# Designing a nanobody against a DUF1637 protein from Carnobacteriaceae

The target was a DUF1637 domain-containing protein from Carnobacteriaceae, and the sequence used may be just one domain of it. Its binding site spanned strands and loops, mixing acidic and small polar side chains with an accessible leucine.

Target sequence: MGNIANQAGVCFSFDTFKTVKKVLAKSEKIDRHNHIGHQIVFVIVKGSVTVLLDGQEEHLLTPGTVLTFNGEHTIEAEANEHSEIFVTLIKE

Starting nanobody, 125 residues: QVQLVESGGGSVQAGGSLRLSCAASGRTSDIYQIAWFRQAPGKERENVAVINLGNDNIYYAESVKGRFTISRDNAKNTVYLQMNSLKPEDTAVYYCAAYTQWLDSSGKIKYKKYWGQGTQVTVSS

Predicted starting complex, target first:
């Protein structure tokens, strides 16, 4: 059976993966952190978000862009405009 | 590796138009995204428009939607920003940035951002 989620917060939480929707105001930040033991899939559906991996590797994400990275690396982000993203954490 | 040169800036009356060019040279095949930024005096640099070269997806900041158009000419390795209905608030130095990826000698994917020198746009009321 299919499950649909469209509100900010935890969308899905299963033994194998977790998906979170984040809604960010312009200039709102996601502080540096990591997710040891996970592969991260970061999808933007609205707005524009600048991401830094390990404090150095910069990616400018816009709708239609997918970023994936191993959760051993740190991520921080800042929304350039009102933005909506989905983050899926896949257990390794 | 990648060099970017902006051109087309200048002075214009409010309501006027300018077209900026961002000419890329060097390892241009490494570029996957070109973005325009601007910086007004005393302000932080802000994103204006983005073109993703793999799929031609385009993003505009809200402050410029409907007035600015980004486009590209792959034969010339050049990205354009057509700026119409200009306002005094659009006065800034405009920069292009290239986001690149490549495989290094060990087969790892690397990323680097390059900036152009900037071109001044001045809009008088």
């Amino acid at each position: 059976m299919g499950n649909i989620a469209n509100q900010a917060g935890v969308c899905f939480s299963f033994d194998t993966f977790k998906t979170v929707k984040k809604v960010l105001a312009k200039s709102e930040k996601i502080d540096r952190h990591n997710h040891i033991g996970h592969q991260i899939v970061f999808v933007i559906v609205k707005g524009s978000v600048t991401v830094l991996l390990d404090g150095q590797e910069e990616h400018l994400l816009t709708p239609g862009t997918v970023l994936t990275f191993n959760g051993e690396h740190t991520i921080e982000a800042e929304a350039n405009e009102h933005s909506e993203i989905f983050v899926t954490l896949i257990k390794e | 590796q990648v060099q970017l040169v902006e051109s087309g800036g200048g002075s214009v009356q409010a309501g006027g138009s300018l077209r900026l060019s961002c000419a890329a040279s060097g390892r241009t095949s490494d570029i996957y995204q070109i973005a325009w930024f601007r910086q007004a005096p005393g302000k932080e640099r802000e994103n204006v428009a983005v073109i993703n070269l793999g799929n031609d997806n385009i993003y505009y900041a809200e402050s410029v939607k409907g007035r600015f158009t980004i486009s590209r000419d792959n034969a010339k390795n050049t990205v354009y920003l057509q700026m119409n209905s200009l306002k005094p608030e659009d006065t800034a130095v405009y920069y292009c940035a290239a986001y690149t990826q490549w495989l290094d000698s060990s087969g790892k994917i690397k990323y680097k951002k390059y900036w152009g020198q900037g071109t001044q746009v001045t809009v008088s009321s």

Residues are numbered sequentially along each chain, without an antibody numbering scheme. All structures and changes in binding were computed, and none was checked by experiment.

In the starting model, the binder's Gln33, in the CDR1 loop, hydrogen-bonded to the backbone of target Leu60. In CDR2, Val50 lay against target Leu60 and Thr62, Asn52 hydrogen-bonded to Thr62, and Tyr59 covered Gly47, Ser48 and Thr62. In CDR3, Tyr99 touched target Glu58 and Leu60, Tyr111 rested on Glu57 and His59, and Lys113 formed a salt bridge with Glu58.

A script chose substitutions in the binder. Each candidate was built from and compared with the current lead, initially the starting nanobody.

1. Predicted affinity for Q33R+A35Y+Y111S was far below that of the starting design. The binder's Gln33 had hydrogen-bonded to the target backbone, Ala35 in CDR1 had only grazed target Leu60, and Tyr111 had covered target Glu57 and His59. The candidate had no reliable binding pose. Crowding near Leu60 and the loss of an aromatic ring were both plausible causes, but could not be separated.

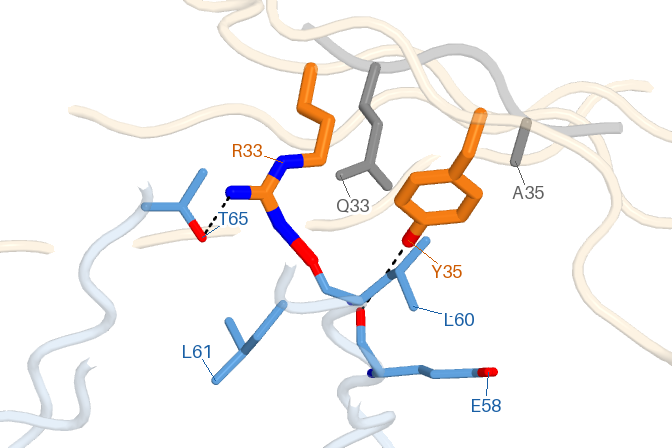
Q33R and A35Y near target Glu58, Leu60, Leu61 and Thr65, with old side chains in gray, new ones in orange and target residues in blue. Throughout, dashed lines are the polar contacts of just the one model drawn; a bond that most other predictions lack is treated as absent in the text.

2. With A35P+V50L, the binder was predicted to hold the target much less firmly. Both binder positions had faced target Leu60, with Val50 also touching Thr62, and the model could no longer place the nanobody with confidence. Proline removes a backbone hydrogen-bond donor and leucine needs more room than valine, so either might have disturbed the fit.

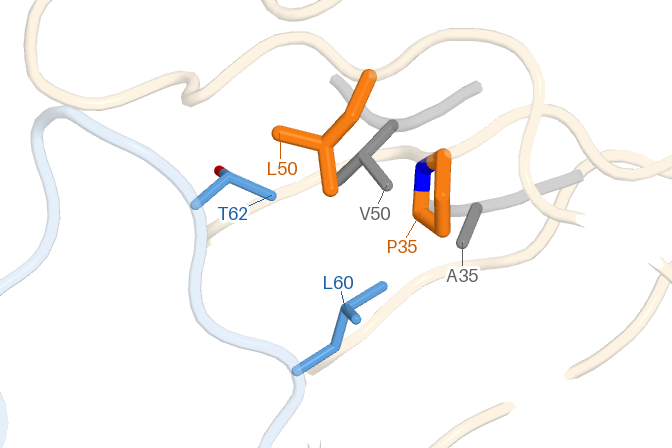
A35P and V50L beside target Leu60 and Thr62.

3. In the modelled complex, the Y111V variant bound far less favorably than the current lead. The binder's tyrosine had laid a broad, flat ring against target Glu57 and His59, and with valine no dependable pose emerged. A short, branched side chain probably could not cover the same stretch of strand.

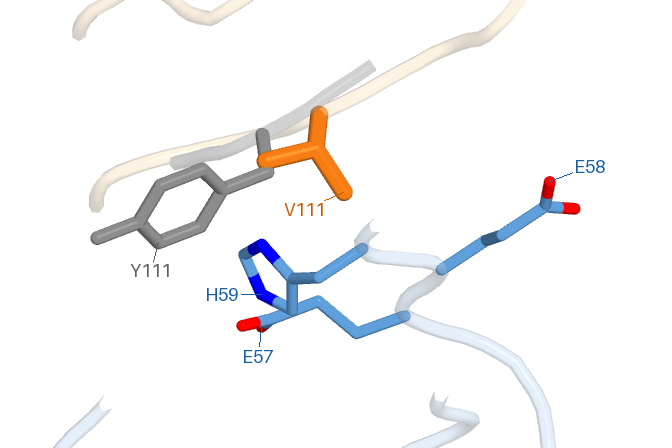
Y111V beside target Glu57, Glu58 and His59.

4. With Y59N, the binder's predicted grip was much worse. Its CDR2 tyrosine had spread across target Gly47, Ser48 and Thr62, whereas the asparagine version had no trustworthy pose. Small loop residues leave room for a ring to lie close to the backbone, and asparagine likely offered too little surface to do that job.

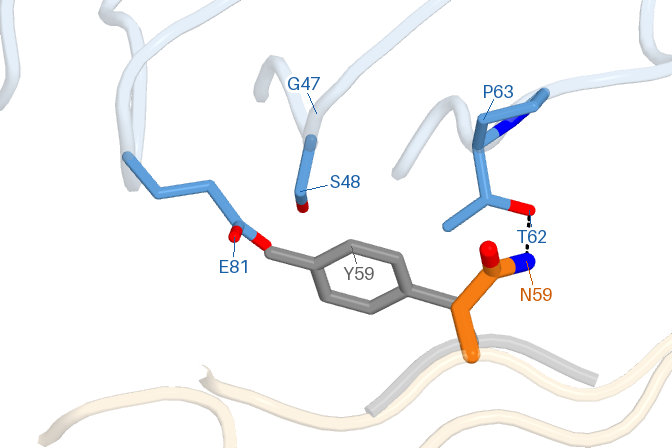
Y59N among target Gly47, Ser48, Thr62, Pro63 and Glu81.

5. Owing to Q33V+Y59N, the modelled complex weakened sharply. Valine's side chain could not make the hydrogen bond that the binder's Gln33 had formed with target Leu60, and the ring over the target loops was gone again. The pose became uncertain, but since Y59N had done that alone, the candidate revealed little about Q33V.

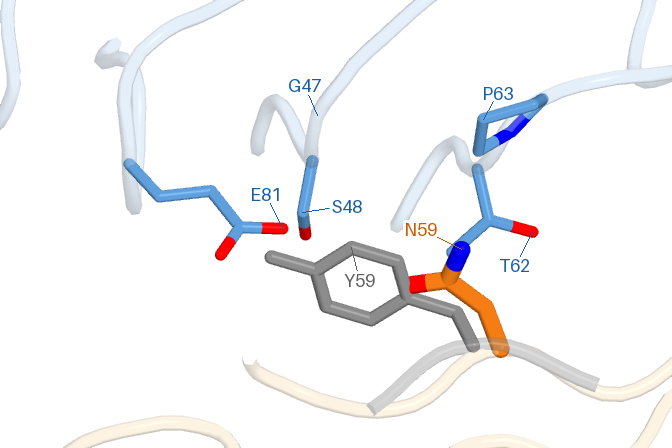
Y59N with target Gly47, Ser48, Thr62, Pro63 and Glu81.

6. Predicted affinity for Y111L fell steeply. Leucine is longer than valine, yet putting it in place of the ring on target Glu57 and His59 also left the binder without a convincing pose. Hydrophobicity alone seemed insufficient here, perhaps because the contact depended on tyrosine's flat shape and reach.

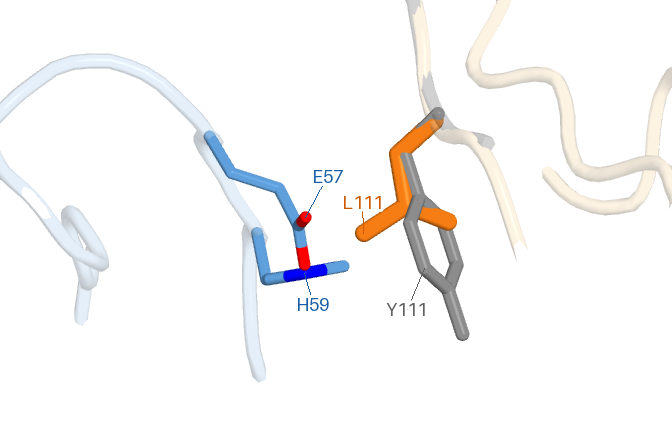
Y111L overlaid on the earlier pose, next to target Glu57 and His59.

7. With I34T+I109P, the binder was predicted to hold the target more firmly. Neither position, 34 in CDR1 or 109 in CDR3, made steady contact with the target before or after. Elsewhere, the binder's framework Asn47 began to pack against target Asn80. Proline restricts the backbone, so a change in loop shape was possible, but the contacts did not show which substitution helped or how. The pair was carried forward in a new lead.

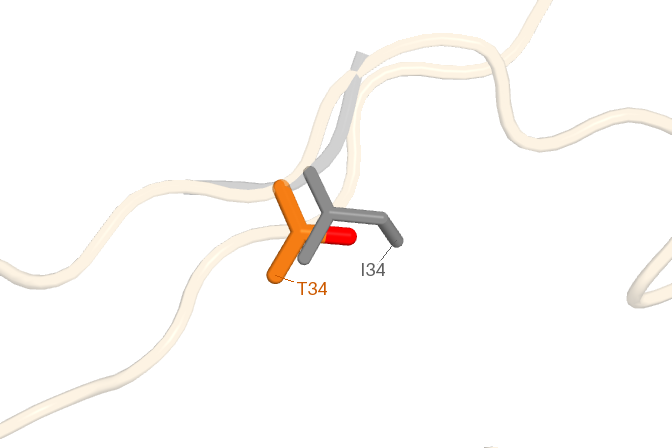
I34T, with no target residue close enough to be drawn.

8. In the modelled complex, the Y59W variant bound more favorably than the current lead. In that lead, the binder's Tyr59 had packed against target Gly47, Ser48, Thr62 and Pro63 and hydrogen-bonded to Glu81. Tryptophan kept the packing, lay against Glu81 instead of bonding to it, and hydrogen-bonded to the backbone of Gly47. Its larger ring system and indole NH appeared to suit this patch, consistent with the loss seen for little asparagine. Y59W was kept, even though the binder's Glu62 now sat near the like charge of target Glu81.

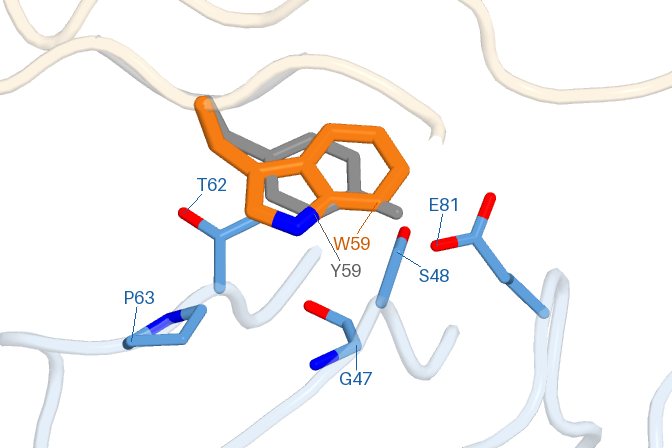
Y59W against target Gly47, Ser48, Thr62, Pro63 and Glu81.

9. With V50L+K113N, the predicted grip was far worse. The binder's Val50 had touched target Thr62, and its Lys113 had formed a salt bridge with target Glu58. No credible pose remained. Neutral asparagine could not replace that charge pairing, but V50L had already appeared in another steep loss, so the cause stayed ambiguous.

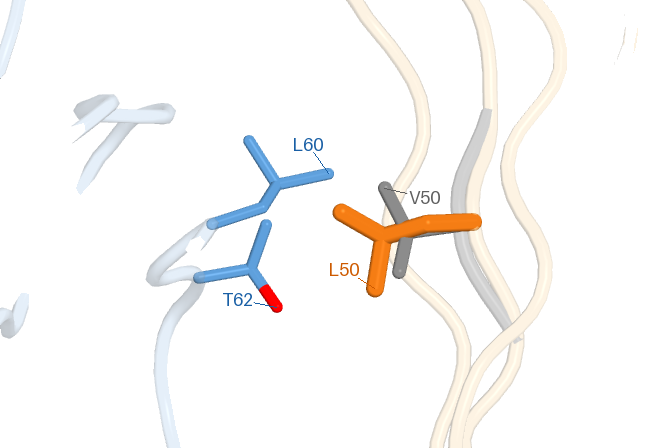
V50L overlaid on the earlier pose, near target Leu60 and Thr62.

10. Owing to K113R, the modelled complex strengthened. Like lysine, arginine at this CDR3 position packed against target Glu58 and formed a salt bridge with it. The binder's Tyr99 also recovered its hydrogen bond and packing with Glu58, which had lapsed since the start. Arginine's broad, flat charged group may have held the glutamate in a better position. K113R joined the lead.

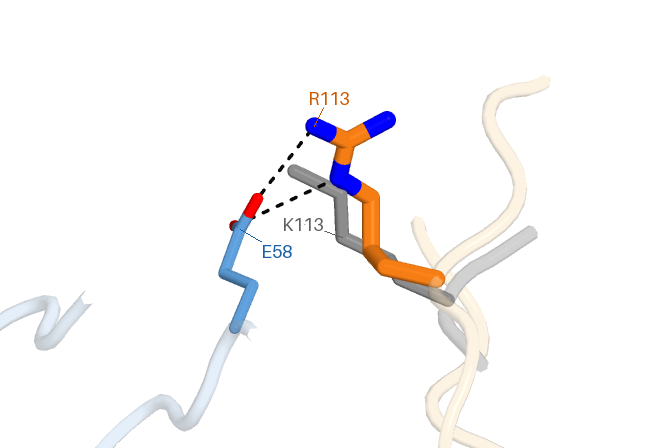
K113R beside target Glu58.

11. Predicted affinity for Y32S+W59Q+Y99L dropped a long way. The binder's Tyr32 in CDR1 had only brushed target His59, but Trp59 had covered the loop patch around Gly47, and Tyr99 had engaged Glu58 and Leu60. With all these rings removed, the model found no reliable placement. The loss fitted a need for aromatic bulk at binder position 59, without isolating it.

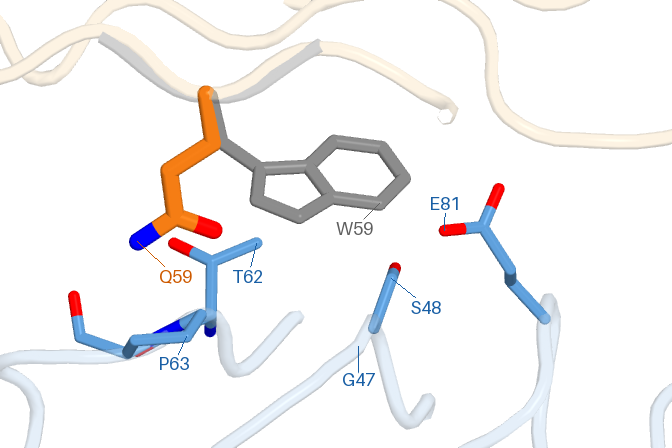
W59Q overlaid on the earlier pose, with target Gly47, Ser48, Thr62, Pro63 and Glu81.

12. With Q33R alone, the binder was predicted to hold the target far less firmly. Its Gln33 had both packed against target Leu60 and hydrogen-bonded to that residue's backbone, while arginine gave no well-defined pose. Arginine can donate hydrogen bonds too, but it was probably too long, or its charge too awkward, for this spot. Nearby acidic target residues did not make a positive charge welcome everywhere.

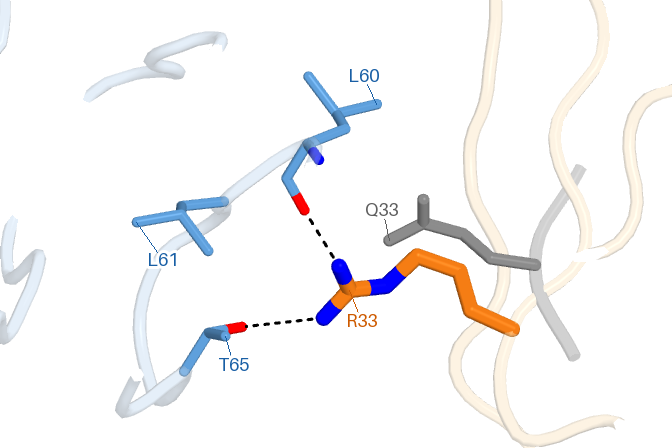
Q33R near target Leu60, Leu61 and Thr65.

13. In the modelled complex, the A35D+N52V variant bound much less favorably than the current lead. The binder's Ala35 and Asn52 had made only glancing contact with target Leu60 and Thr62, respectively, yet the pose became unreliable. Such light contacts did not explain so large a loss. One possibility was the cost of burying a charged aspartate beside leucine.

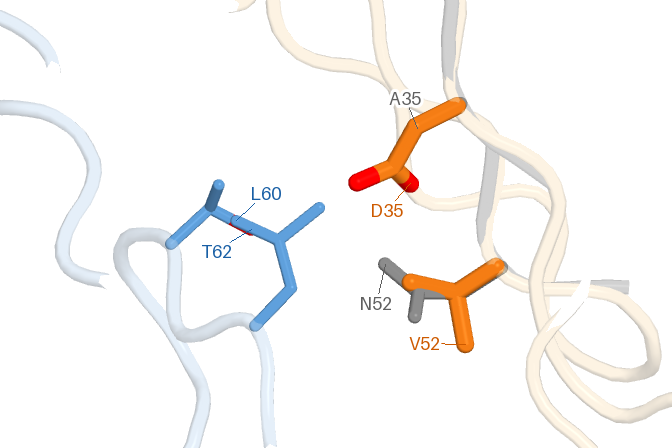
A35D and N52V overlaid on the earlier pose, near target Leu60 and Thr62.

14. With Q33D+V50S+Y111W, the predicted grip was far poorer. The binder's Gln33 and Val50 had both met target Leu60, and its Tyr111 had lain on Glu57 and His59. The candidate could not be placed with confidence. Aspartate and serine would give Leu60 shorter, more polar neighbors, so the loss could not be pinned on tryptophan at position 111.

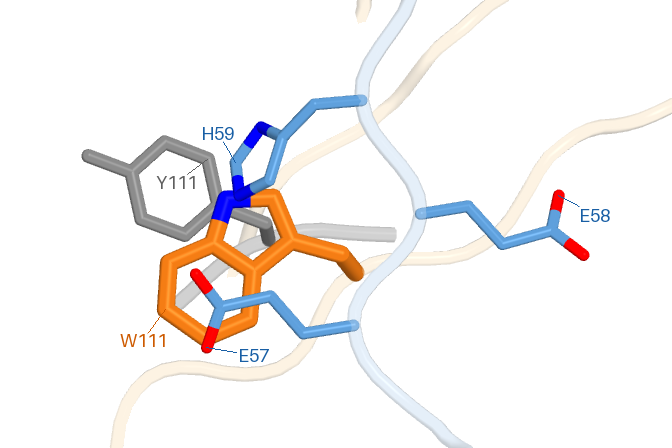
Y111W beside target Glu57, Glu58 and His59.

15. Owing to Y99W+Y111F, the modelled complex weakened greatly, although it retained a pose. The binder's Phe111 still packed against target Glu57 and His59, as tyrosine had. Trp99 kept contact with target Leu60 but lost the hydrogen bond and packing with Glu58, and the binder's Arg113 stopped packing against Glu58 too. This suggested disruption around Glu58, though neither substitution was tested alone.

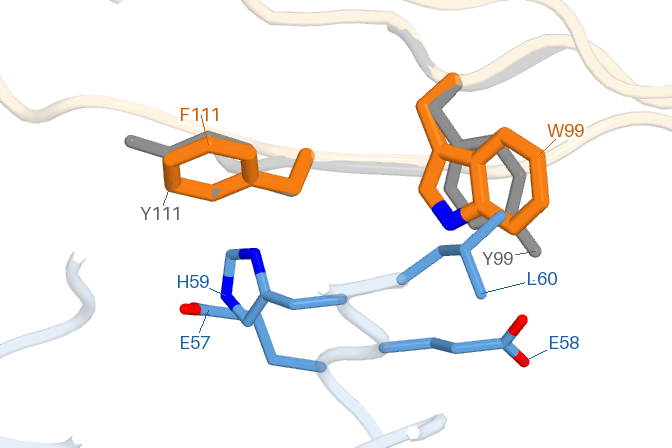
Y99W and Y111F along target Glu57, Glu58, His59 and Leu60.

16. Predicted affinity for D56G+Q101R+L103V rose. Binder position 56 in CDR2 and positions 101 and 103 in CDR3 had no steady target contacts in either version. In fact, the binder's Gln33 lost its packing on target Leu60, and Tyr99 lost its hydrogen bond and packing with Glu58, so the contacts did not account for the gain. Removing an acid and adding a base may have suited the acidic site from a distance. All three substitutions were carried forward.

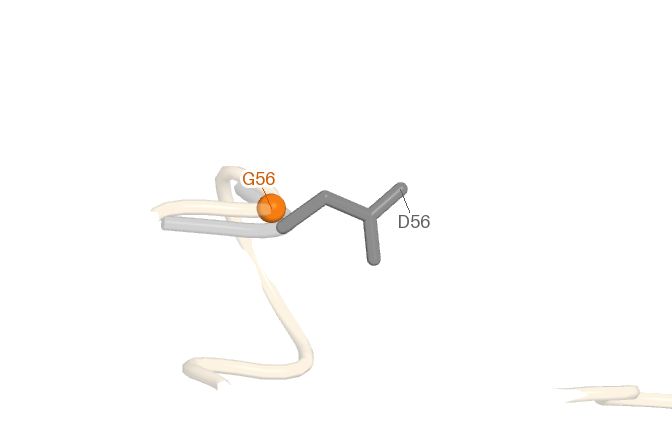
D56G, with no target residue near enough to be shown.

17. With Y111L, now made on the updated lead, the binder was again predicted to hold the target much less firmly. Tyr111 had still rested on target Glu57 and His59, and leucine once more left no dependable pose. The accumulated gains apparently had not made this ring dispensable.

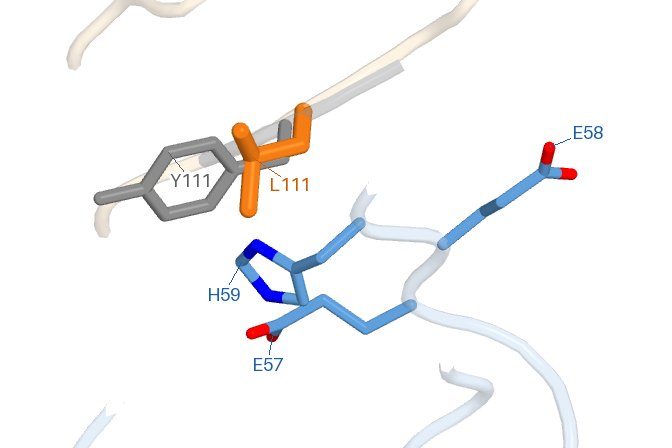
Y111L next to target Glu57, Glu58 and His59.

18. In the modelled complex, the Y32W+Y99L+Y111F variant bound far less favorably than the current lead. The binder's Tyr32 had skimmed target His59, Tyr99 had touched Leu60, and Tyr111 had covered Glu57 and His59. No convincing pose survived. Phe111 had preserved its packing in candidate 15, which cast some suspicion on the added bulk at 32 or the missing ring at 99 without settling the matter.

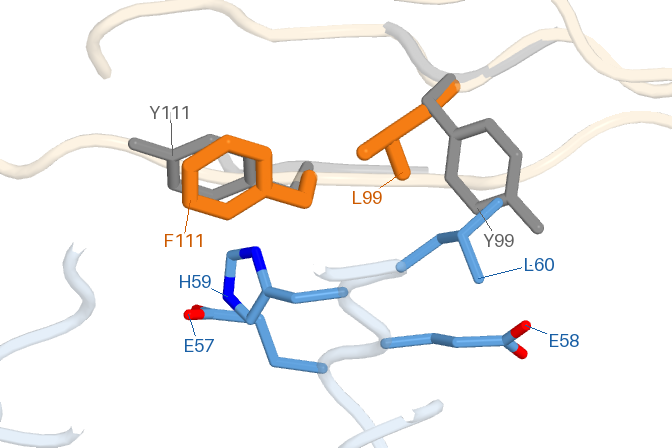
Y99L and Y111F overlaid on the earlier pose, along target Glu57, Glu58, His59 and Leu60.

The best design overall was candidate 16, carrying I34T+D56G+Y59W+Q101R+L103V+I109P+K113R. It was predicted to bind far better than the starting nanobody, with a confidently modelled interface.

Final sequence: QVQLVESGGGSVQAGGSLRLSCAASGRTSDIYQTAWFRQAPGKERENVAVINLGNGNIWYAESVKGRFTISRDNAKNTVYLQMNSLKPEDTAVYYCAAYTRWVDSSGKPKYKRYWGQGTQVTVSS

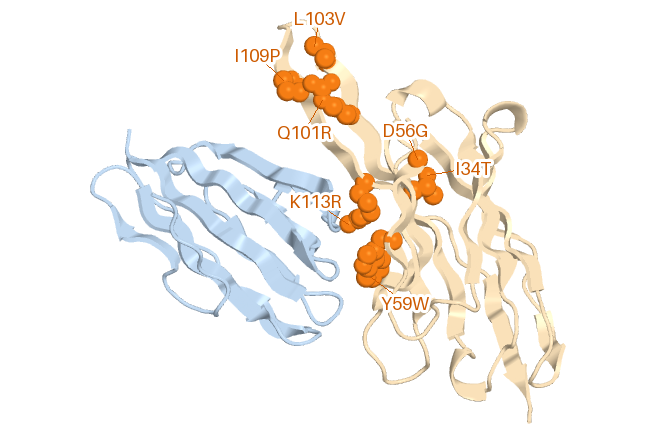
The whole final complex, with the target in pale blue, the binder in pale orange and side chains that differ from the start as orange spheres.

Against this target, the predictions favored aromatic rings on two patches and a positive charge at Glu58. At binder position 59, tryptophan did best, covering the target loops and hydrogen-bonding to the Gly47 backbone. At 111, they favored tyrosine against target Glu57 and His59. At 113, arginine was a better partner for target Glu58 than lysine.

Around target Leu60, they favored keeping the binder's Gln33 for its backbone hydrogen bond, along with small Ala35, compact Val50 and aromatic Tyr99, although those last three were only ever changed in combinations. The binder's framework also took part in the final model: Phe37 touched target Leu60, Asn47 met Ser48, Leu60 and Asn80, and Glu46 formed a salt bridge with Lys26.

The clearest things to avoid were arginine at binder position 33, asparagine at 59, and valine or leucine at 111, each of which was enough alone to cause a large predicted loss. Gains came from enlarging the ring at 59, refining the charge pair at 113, and changing loop residues that made no steady contact with the target.